Editing an antibody against a Rathayibacter helix-turn-helix protein

The target is a helix-turn-helix protein, or possibly one domain of it, from an unclassified Rathayibacter. The site spans several helices and two loops, where charged side chains surround a small nonpolar patch of alanine and leucine.

The target sequence is: MPLEEIDPVNRAMADELVARYKGKRLNQAQLVEATGINATTMQRIMAGKSAVYVAQLFSLARALETSPEAIVEGAVRRLGDEA

The binder is an antibody Fv, which starts as: VH: QVQLQESGPGLVAPSQSLSITCTVSGFSLTISFVNWVRQPPGKGLEWLGMILFDGSATYNSALKSRLSISKDNSKSQVFLKMNSLHTDDTARYYCARPQLGIEVYWGQGTTVTVSS VL: DIVLTQSPASLSASVGETVTITCRASGNVYNELAWYQQKQGKSPQLLVYYASRLADGVPSRFSGSGSGTQYSLKINSLQPDDFGSYYCQHNYGTTTFGGGTKLEIK

The two are predicted to dock like this:
């Protein structure tokens, strides 16, 4: 099966979220518990295979002790770094 | 109103263990993190670690081998334990609840002196 | 872990003066930088978050700025109540504090 084409925005959001939760020494199971986002959806978000809904972004930001805008700004920076 | 209050032993001998309790009110430990920070006399602030919703914790890497953070949701209490105390562990210990950039809630702190 | 270096470590200034305190990070903290004020014997109080945003109730004579690895706190028209210690803190991933700046009268 060929790799699923990943939307650059979803990839940038995933990479930013992964960098943040790994920096806090968290794993996805802990984020599932903290946010109520189910494990399958969480895995797909963190792989860049699903978009992050606004409500999910707010709960992830709370779990990561930051603001939704900081996460989005981080994703925007990552998009600017790609050629 | 959100409040946090630390309670500790005051004086502890070197090589012993420190136990501090943070009692919280105005929020649930099932929906918020709690951080631990210390401040030696006349010195700056040092982050120790935090406890997550599910009772797991993350720690300052330099202190990780000596720290344990746990909680009891039903008692609204968070616990800090530090083993193998040294005199340089003398500090004021705070618990704190972070918030999305509007206000961070701190306890008043409790002083622990490590002395023979 | 990222190390935050504040400067100066201490500063003497008069009421009405303007002062600037700096915080240099050993790596990019992506504006996840806060400033705290601490009075003797009291808990720290948040002044600025996300590098430049004032916390609720903080006077507009405080301002934060910077990006990347270089950040500053500016206090215009110092008041008697502004003397104390100031700390920067980052929380991009783990959390660390700067070493602090003691702001003294005169």
């Amino acid at each position: 099966m060929p790799l699923e084409e990943i939307d650059p925005v979803n990839r940038a959001m995933a990479d930013e979220l992964v960098a943040r939760y790994k920096g806090k020494r968290l794993n996805q199971a802990q984020l599932v518990e903290a946010t109520g986002i189910n494990a399958t959806t969480m895995q797909r978000i963190m792989a860049g295979k699903s978009a992050v809904y606004v409500a999910q972004l707010f709960s992830l930001a709370r779990a990561l002790e930051t603001s939704p805008e900081a996460i989005v700004e981080g994703a925007v920076r990552r998009l600017g770094d790609e050629a | 109103q959100v409040q946090l209050q630390e309670s500790g032993p005051g004086l502890v001998a070197p090589s012993q263990s420190l136990s501090i309790t943070c009692t919280v009110s105005g929020f649930s430990l099932t929906i918020s993190f709690v951080n631990w920070v210390r401040q030696p006399p006349g010195k700056g602030l040092e982050w120790l670690g935090m406890i997550l919703f599910d009772g797991s914790a993350t720690y300052n890497s330099a202190l990780k081998s000596r720290l344990s953070i746990s909680k009891d949701n039903s008692k609204s209490q968070v616990f800090l334990k530090m083993n193998s105390l040294h005199t340089d562990d003398t500090a004021r210990y705070y618990c704190a609840r972070p918030q999305l950039g509007i206000e961070v809630y701190w306890g008043q702190g409790t002083t622990v002196t490590v002395s023979s | 872990d990222i190390v935050l270096t504040q400067s100066p470590a201490s500063l003497s200034a008069s009421v009405g003066e303007t002062v600037t305190i700096t915080c240099r990070a050993s790596g990019n903290v992506y504006n996840e930088l806060a400033w705290y004020q601490q009075k003797q014997g009291k808990s720290p109080q948040l002044l600025v978050y996300y590098a430049s945003r004032l916390a609720d109730g903080v006077p507009s004579r405080f301002s934060g700025s910077g990006s990347g690895t270089q950040y500053s706190l500016k206090i215009n028209s110092l008041q008697p109540d502004d003397f104390g210690s100031y700390y920067c803190q980052h929380n991009y991933g783990t959390t660390t504090f700067g070493g602090g700046t003691k702001l003294e009268i005169k």

Every structure and effect described here is computed rather than measured. Binder residues are marked HC for the heavy chain or LC for the light chain, and unmarked residues belong to the target. Numbering runs sequentially along each chain.

Trial 1 puts threonine in place of HC Asp54 in CDR-H2 and methionine in place of LC Tyr30 in CDR-L1. The aspartate grazes Gln30 and Glu33, and the tyrosine rests on Arg77. The pair seems to enhance predicted affinity. HC Thr54 settles against Glu33 and Ala34, while LC Met30 makes only glancing contacts. Removing a negative charge beside Glu33 plausibly helps, though the two edits are not tested apart. Both enter the parent sequence, the best design so far, on which each trial builds.

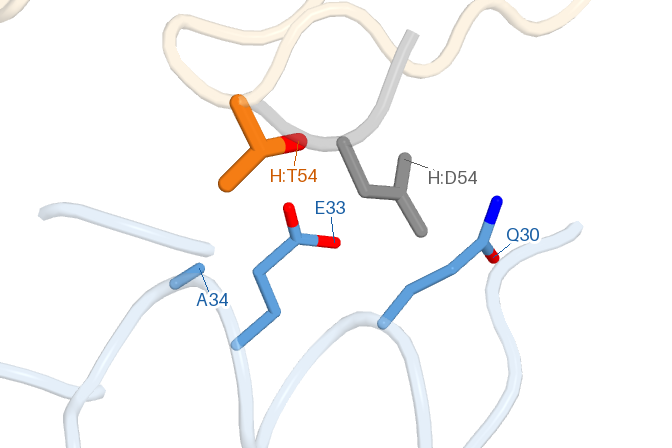
Threonine (orange) in place of HC Asp54 (gray), with target Gln30, Glu33 and Ala34 in blue. In every panel, a dashed line is a polar contact in that particular model; the discussion ignores those that don't recur across predictions.

Trial 2 puts glutamine in place of HC Thr58, isoleucine in place of HC Gln99 and tyrosine in place of LC Gly93. The threonine lies against Arg25, the glutamine brushes Glu65, and the glycine backbone in CDR-L3 hydrogen-bonds to Lys24. With these edits, the binder is predicted to hold the target less firmly. No reliable pose emerges, so crowding at the glycine's position is only a guess.

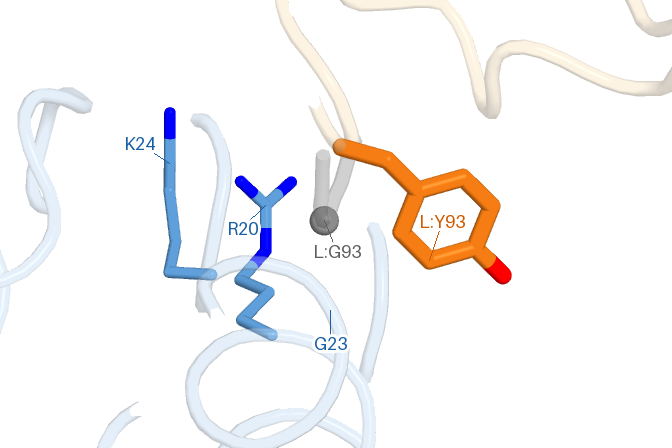
Tyrosine in place of LC Gly93, with target Arg20, Gly23 and Lys24.

Trial 3 puts tryptophan in place of HC Phe53, serine in place of HC Thr58 and lysine in place of HC Leu100. In CDR-H2, the phenylalanine covers Ala34 and Ala63 and the threonine meets Arg25, while the CDR-H3 leucine has no lasting contact. After these edits, the modelled binder likely binds tighter. HC Trp53 covers both alanines and reaches Arg62, HC Ser58 keeps Arg25 and adds a hydrogen bond to the Lys24 backbone, and HC Lys100 skims Thr66. A broader ring over small alanines and an extra polar bond could both contribute. All three edits join the parent sequence.

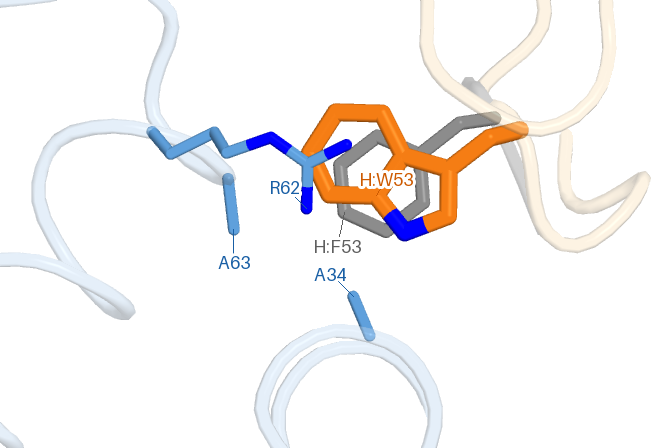
Tryptophan in place of HC Phe53, with target Ala34, Arg62 and Ala63.

Trial 4 puts tyrosine in place of HC Leu52, which grazes Leu26 and Ala63, and proline in place of HC Gln99, now without a steady partner. Under these edits, predicted affinity moves sharply downward. HC Tyr52 meets Leu26 and bonds to the Lys24 backbone, but HC Ser56 loses its packing against Gln30, as does LC Thr94 against Lys24. The larger ring may displace its neighbors, or proline may constrain CDR-H3.

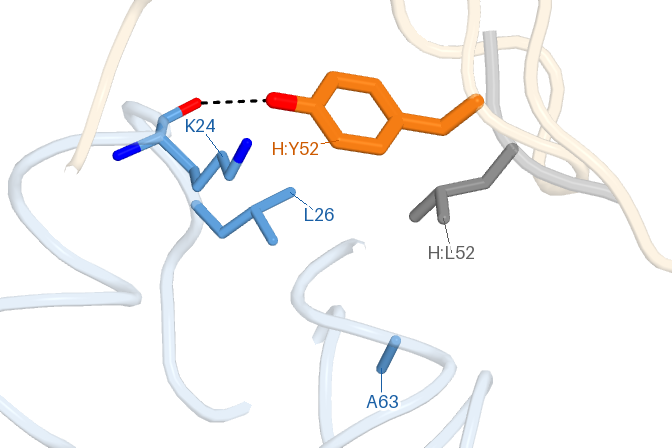
Tyrosine in place of HC Leu52, with target Lys24, Leu26 and Ala63.

Trial 5 puts aspartate in place of HC Thr54, which sits on Glu33 and Ala34, and phenylalanine in place of HC Pro98, which rests on Glu65 from CDR-H3. Compared with the parent sequence, this binder shows a loss of predicted affinity. HC Asp54 bonds to Gln30 but brings its charge close to Glu33, HC Phe98 only brushes Glu65, and contacts with Arg62 disappear. Repulsion and poorer loop fit are both plausible.

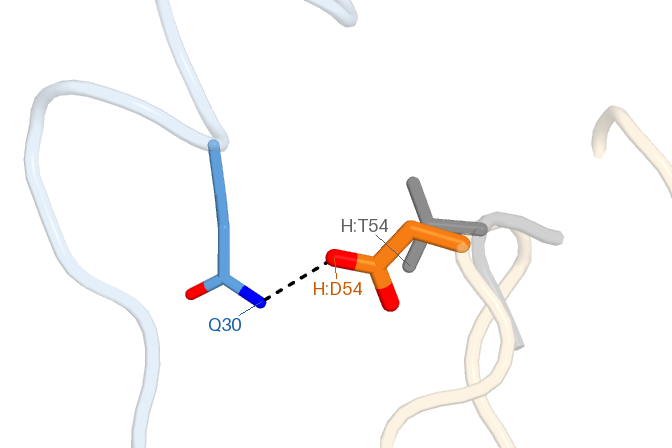
Aspartate in place of HC Thr54, with target Gln30 and the old binder overlaid on the new pose.

Trial 6 combines phenylalanine in place of HC Pro98, the partner of Glu65, with proline in place of the unengaged HC Gln99. The variant is expected to be less able to bind the target. Neither new residue holds a contact, and the HC Ile31 backbone loses its bond to Arg62. Shifting the rigid proline one position along may reshape CDR-H3.

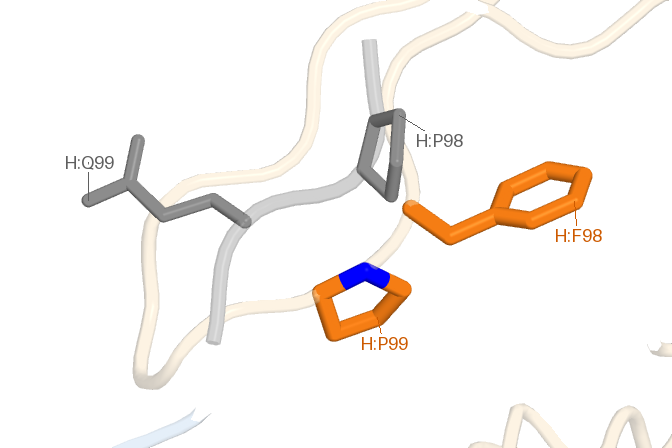
Phenylalanine in place of HC Pro98 and proline in place of HC Gln99, with the old binder overlaid on the new pose.

Trial 7 puts tyrosine in place of HC Leu52, proline in place of HC Gln99 and alanine in place of HC Val104. Only the leucine touches the target, lightly, at Leu26 and Ala63. The set seems to diminish predicted affinity greatly. HC Tyr52 again bonds to the Lys24 backbone, while packing against Gln30 and Glu33 is lost. The result resembles trial 4, so the alanine, which stays off the target, offers no evident rescue.

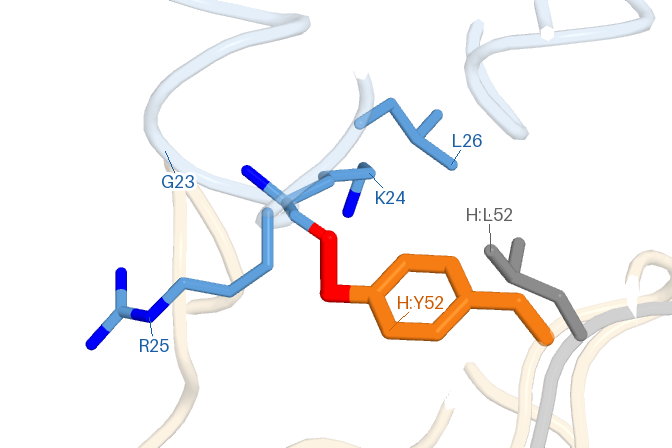
Tyrosine in place of HC Leu52, with target Gly23 through Leu26 and the old binder overlaid on the new pose.

Trial 8 puts phenylalanine in place of both HC Trp53 and HC Pro98, and proline in place of the unengaged HC Gln99. The tryptophan spans Ala34, Arg62 and Ala63, and HC Pro98 meets Glu65. With these edits, the modelled binder holds the target less firmly. HC Phe53 keeps the alanines but misses Arg62, and HC Phe98 finds no steady partner. The two CDR-H3 edits give a similar loss in trial 6, so the smaller ring cannot be singled out.

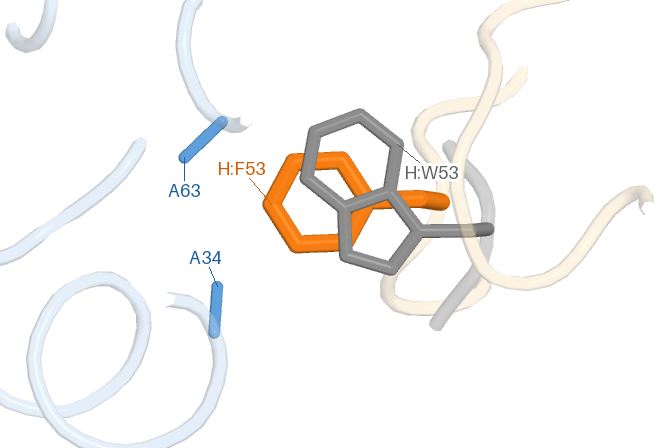
Phenylalanine in place of HC Trp53, with target Ala34 and Ala63 and the old binder overlaid on the new pose.

Trial 9 puts alanine in place of HC Trp53 and aspartate in place of both HC Thr54 and LC Asn91. The HC pair covers Glu33, Ala34, Arg62 and Ala63, and the asparagine bonds to Lys24 and the Glu65 backbone. After these edits, the binder is predicted to bind far more loosely. There is no dependable pose to read, but losing a large ring while adding acids near two glutamates could explain it.

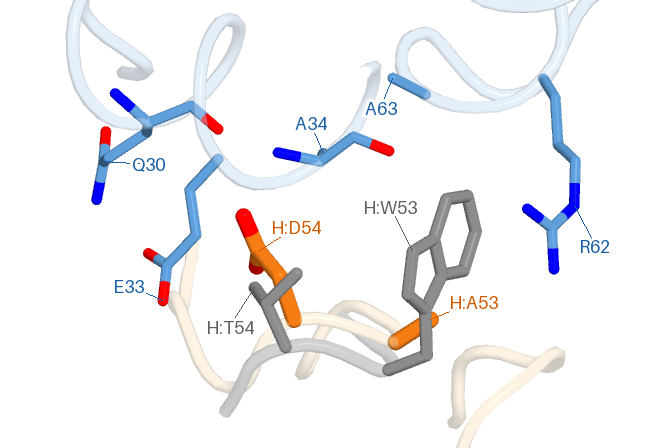
Aspartate in place of HC Thr54 and alanine in place of HC Trp53, overlaid on the earlier pose with target Gln30, Glu33, Ala34, Arg62 and Ala63.

Trial 10 puts aspartate in place of HC Thr54, which lies on Glu33 and Ala34, and proline in place of HC Gln99, which has no regular contact. Computed affinity moves steeply downward. HC Asp54 trades that packing for a bond to Gln30, and HC Ile31 and HC Trp53 both let go of Arg62. The same shift appears in trial 5, suggesting that the aspartate repositions this part of the interface.

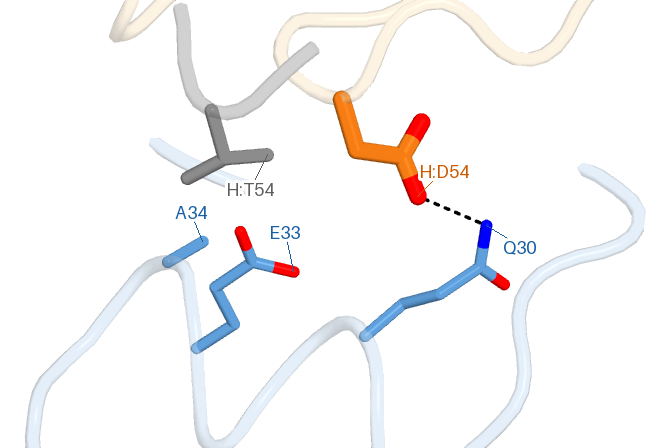
Aspartate in place of HC Thr54, with target Gln30, Glu33 and Ala34.

Trial 11 puts isoleucine in place of HC Phe33, tyrosine in place of HC Trp53 and aspartate in place of HC Thr54. The CDR-H1 phenylalanine rests on Ala63 and Glu65, and the other two cover Glu33, Ala34, Arg62 and Ala63. Against the parent sequence, this binder shows a large loss of predicted affinity. Yet HC Ile33 and HC Tyr53 keep the old partners, and the tyrosine adds hydrogen bonds to Arg62 and Ala63. The contacts explain little, though HC Asp54 beside Glu33 is a suspect.

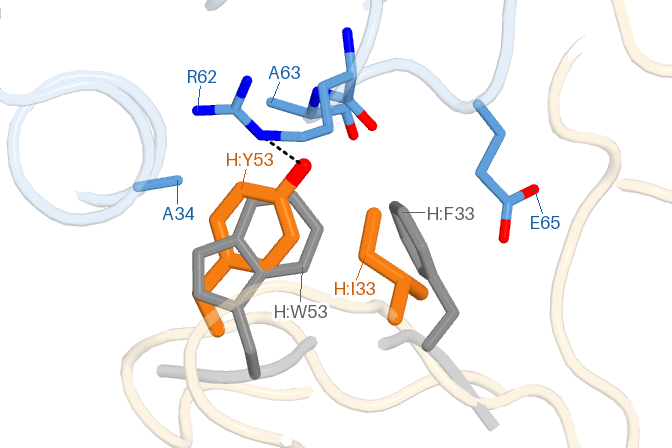
Tyrosine in place of HC Trp53 and isoleucine in place of HC Phe33, with target Ala34, Arg62, Ala63 and Glu65.

Trial 12 edits the same residues around the alanine patch, with histidine in place of HC Phe33, leucine in place of HC Trp53 and aspartate in place of HC Thr54. The variant is predicted to be much less able to bind. HC His33 adds a bond to the Arg62 backbone, but HC Leu53 leaves both alanines, and HC Asp54 sits near the like charge of Glu33. Lost nonpolar cover and repulsion probably outweigh the new bond.

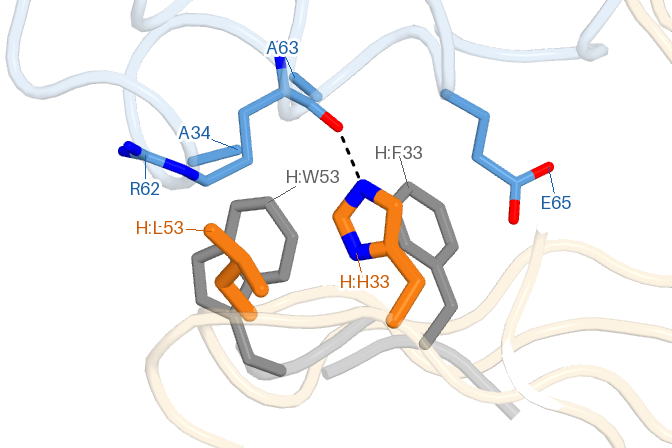
Histidine in place of HC Phe33 and leucine in place of HC Trp53, with target Ala34, Arg62, Ala63 and Glu65.

Trial 13 puts phenylalanine in place of HC Pro98, which meets Glu65, and aspartate in place of LC Glu32, which lies along Arg20 in a salt bridge and bonds to Thr66. The pair seems to diminish predicted affinity substantially. The shorter acid keeps only the salt bridge, HC Phe98 hardly reaches Glu65, and heavy chain contacts with Arg62 and Ala63 drop away. Reduced reach may compound a poorly fitting CDR-H3.

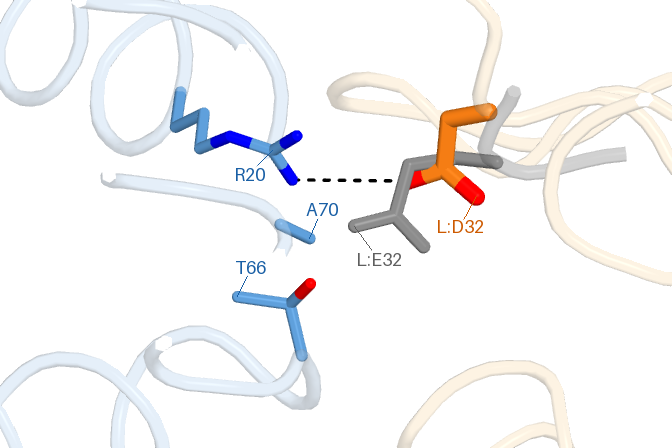
Aspartate in place of LC Glu32, with target Arg20, Thr66 and Ala70.

Trial 14 puts serine in place of HC Thr30, which has no stable contact, and tyrosine in place of HC Leu52, which skims Leu26 and Ala63. With these edits, the binder is expected to hold the target less firmly. HC Tyr52 presses on both residues and bonds to the Ala63 backbone, while LC Tyr92 loses a bond to Arg78. The local contacts do not explain the loss, though extra bulk may shift how the binder sits.

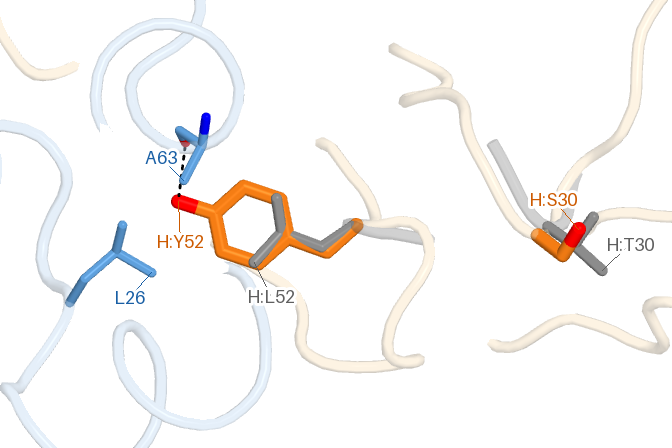
Tyrosine in place of HC Leu52 and serine in place of HC Thr30, with target Leu26 and Ala63.

Trial 15 puts tryptophan in place of LC Met30, tyrosine in place of LC Asn91 and glutamine in place of LC Thr94. The methionine grazes Glu16, Arg20, Gly74 and Arg77, the asparagine bonds to Lys24 and Glu65, and the threonine lies along Gly23 through Arg25. After these edits, the modelled binder likely binds tighter. LC Trp30 rests on Arg77, LC Gln94 meets Gly23, and LC Tyr91 has no steady contact. LC Glu32 keeps only its salt bridge, but HC Met50, HC Ser61 and HC Gly101 gain contacts with Lys24, Arg25 and Glu65, respectively. An aromatic face against arginine may help, as may a reseated heavy chain. All three edits enter the parent sequence.

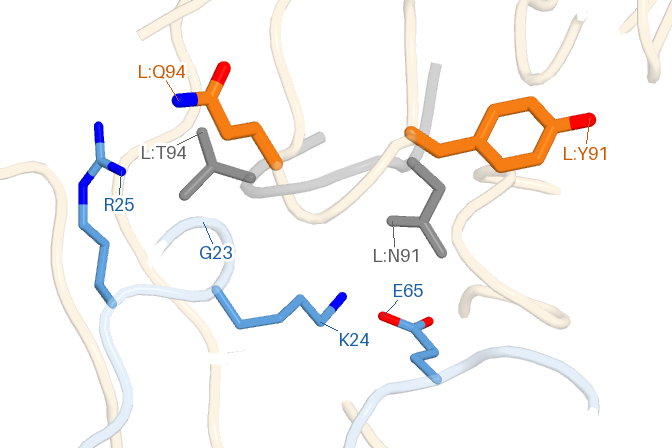
Glutamine in place of LC Thr94 and tyrosine in place of LC Asn91, with target Gly23, Lys24, Arg25 and Glu65.

Trial 16 puts tyrosine in place of HC Leu52, methionine in place of LC Trp30 and threonine in place of LC Gln94. The old residues touch Leu26, Arg77 and Gly23, respectively. Under these edits, predicted affinity moves far downward. HC Tyr52 and LC Thr94 bond to the target backbone, but LC Met30 only brushes Arg77, and HC Met50 loses Lys24 and Leu26. The added bonds apparently cannot repay the lost packing.

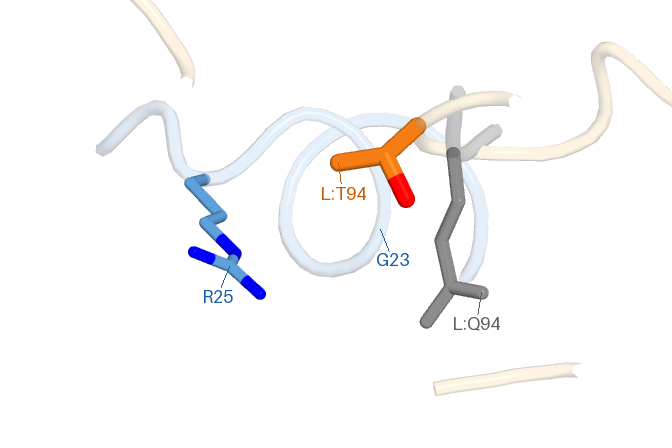
Threonine in place of LC Gln94, with target Gly23 and Arg25.

Trial 17 puts phenylalanine in place of HC Trp53, proline in place of HC Gln99 and threonine in place of LC Gln94. The tryptophan covers the alanines and Arg62, HC Gln99 grazes Glu65, and LC Gln94 meets Gly23. Relative to the parent sequence, this binder shows a large loss of computed affinity. Its pose is too uncertain to interpret, so reduced cover and a constrained loop remain conjectures.

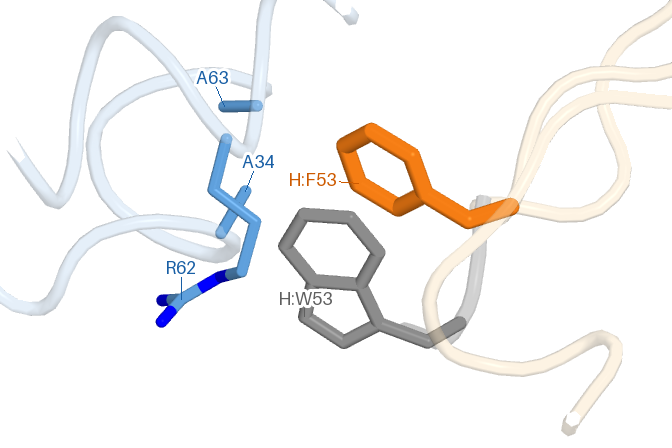
Phenylalanine in place of HC Trp53, with target Ala34, Arg62 and Ala63.

The best design comes from trial 15 and also carries the edits of trials 1 and 3. It is predicted to bind far better than the start, with moderate confidence in the modelled interface.

Its sequence is: VH: QVQLQESGPGLVAPSQSLSITCTVSGFSLTISFVNWVRQPPGKGLEWLGMILWTGSASYNSALKSRLSISKDNSKSQVFLKMNSLHTDDTARYYCARPQKGIEVYWGQGTTVTVSS VL: DIVLTQSPASLSASVGETVTITCRASGNVWNELAWYQQKQGKSPQLLVYYASRLADGVPSRFSGSGSGTQYSLKINSLQPDDFGSYYCQHYYGQTTFGGGTKLEIK

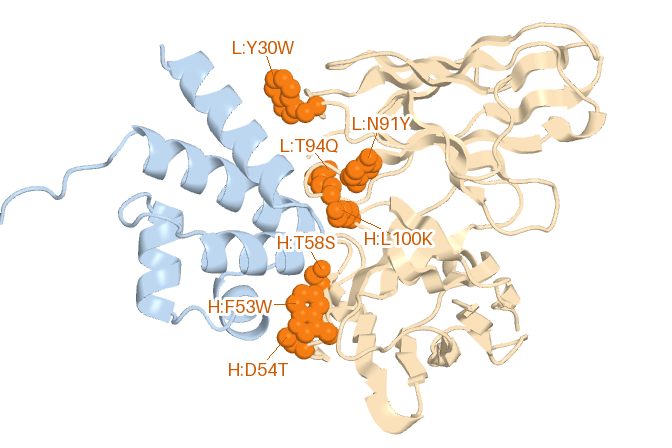
The final complex, with the target pale blue, the binder pale orange and side chains that differ from the start as orange spheres.

The predictions favor a broad aromatic at HC 53, with tryptophan spanning Ala34, Arg62 and Ala63, flanked by leucine at HC 52 against Leu26 and a small, neutral threonine at HC 54 beside Glu33. HC Phe33 and HC Pro98 supply packing against Glu65, while the small HC Ser58 and LC Gly93 bond to the Lys24 backbone. Elsewhere on the light chain, they favor tryptophan at LC 30 against Arg77, glutamate at LC 32 paired with Arg20, and tyrosine at LC 92 meeting Glu16.

They disfavor combinations containing aspartate at HC 54, tyrosine at HC 52, phenylalanine at HC 98 or proline at HC 99. Because every trial bundles edits, these preferences are inferences. Overall, the modelled site seems to reward close packing and compatible charges more consistently than extra hydrogen bonds.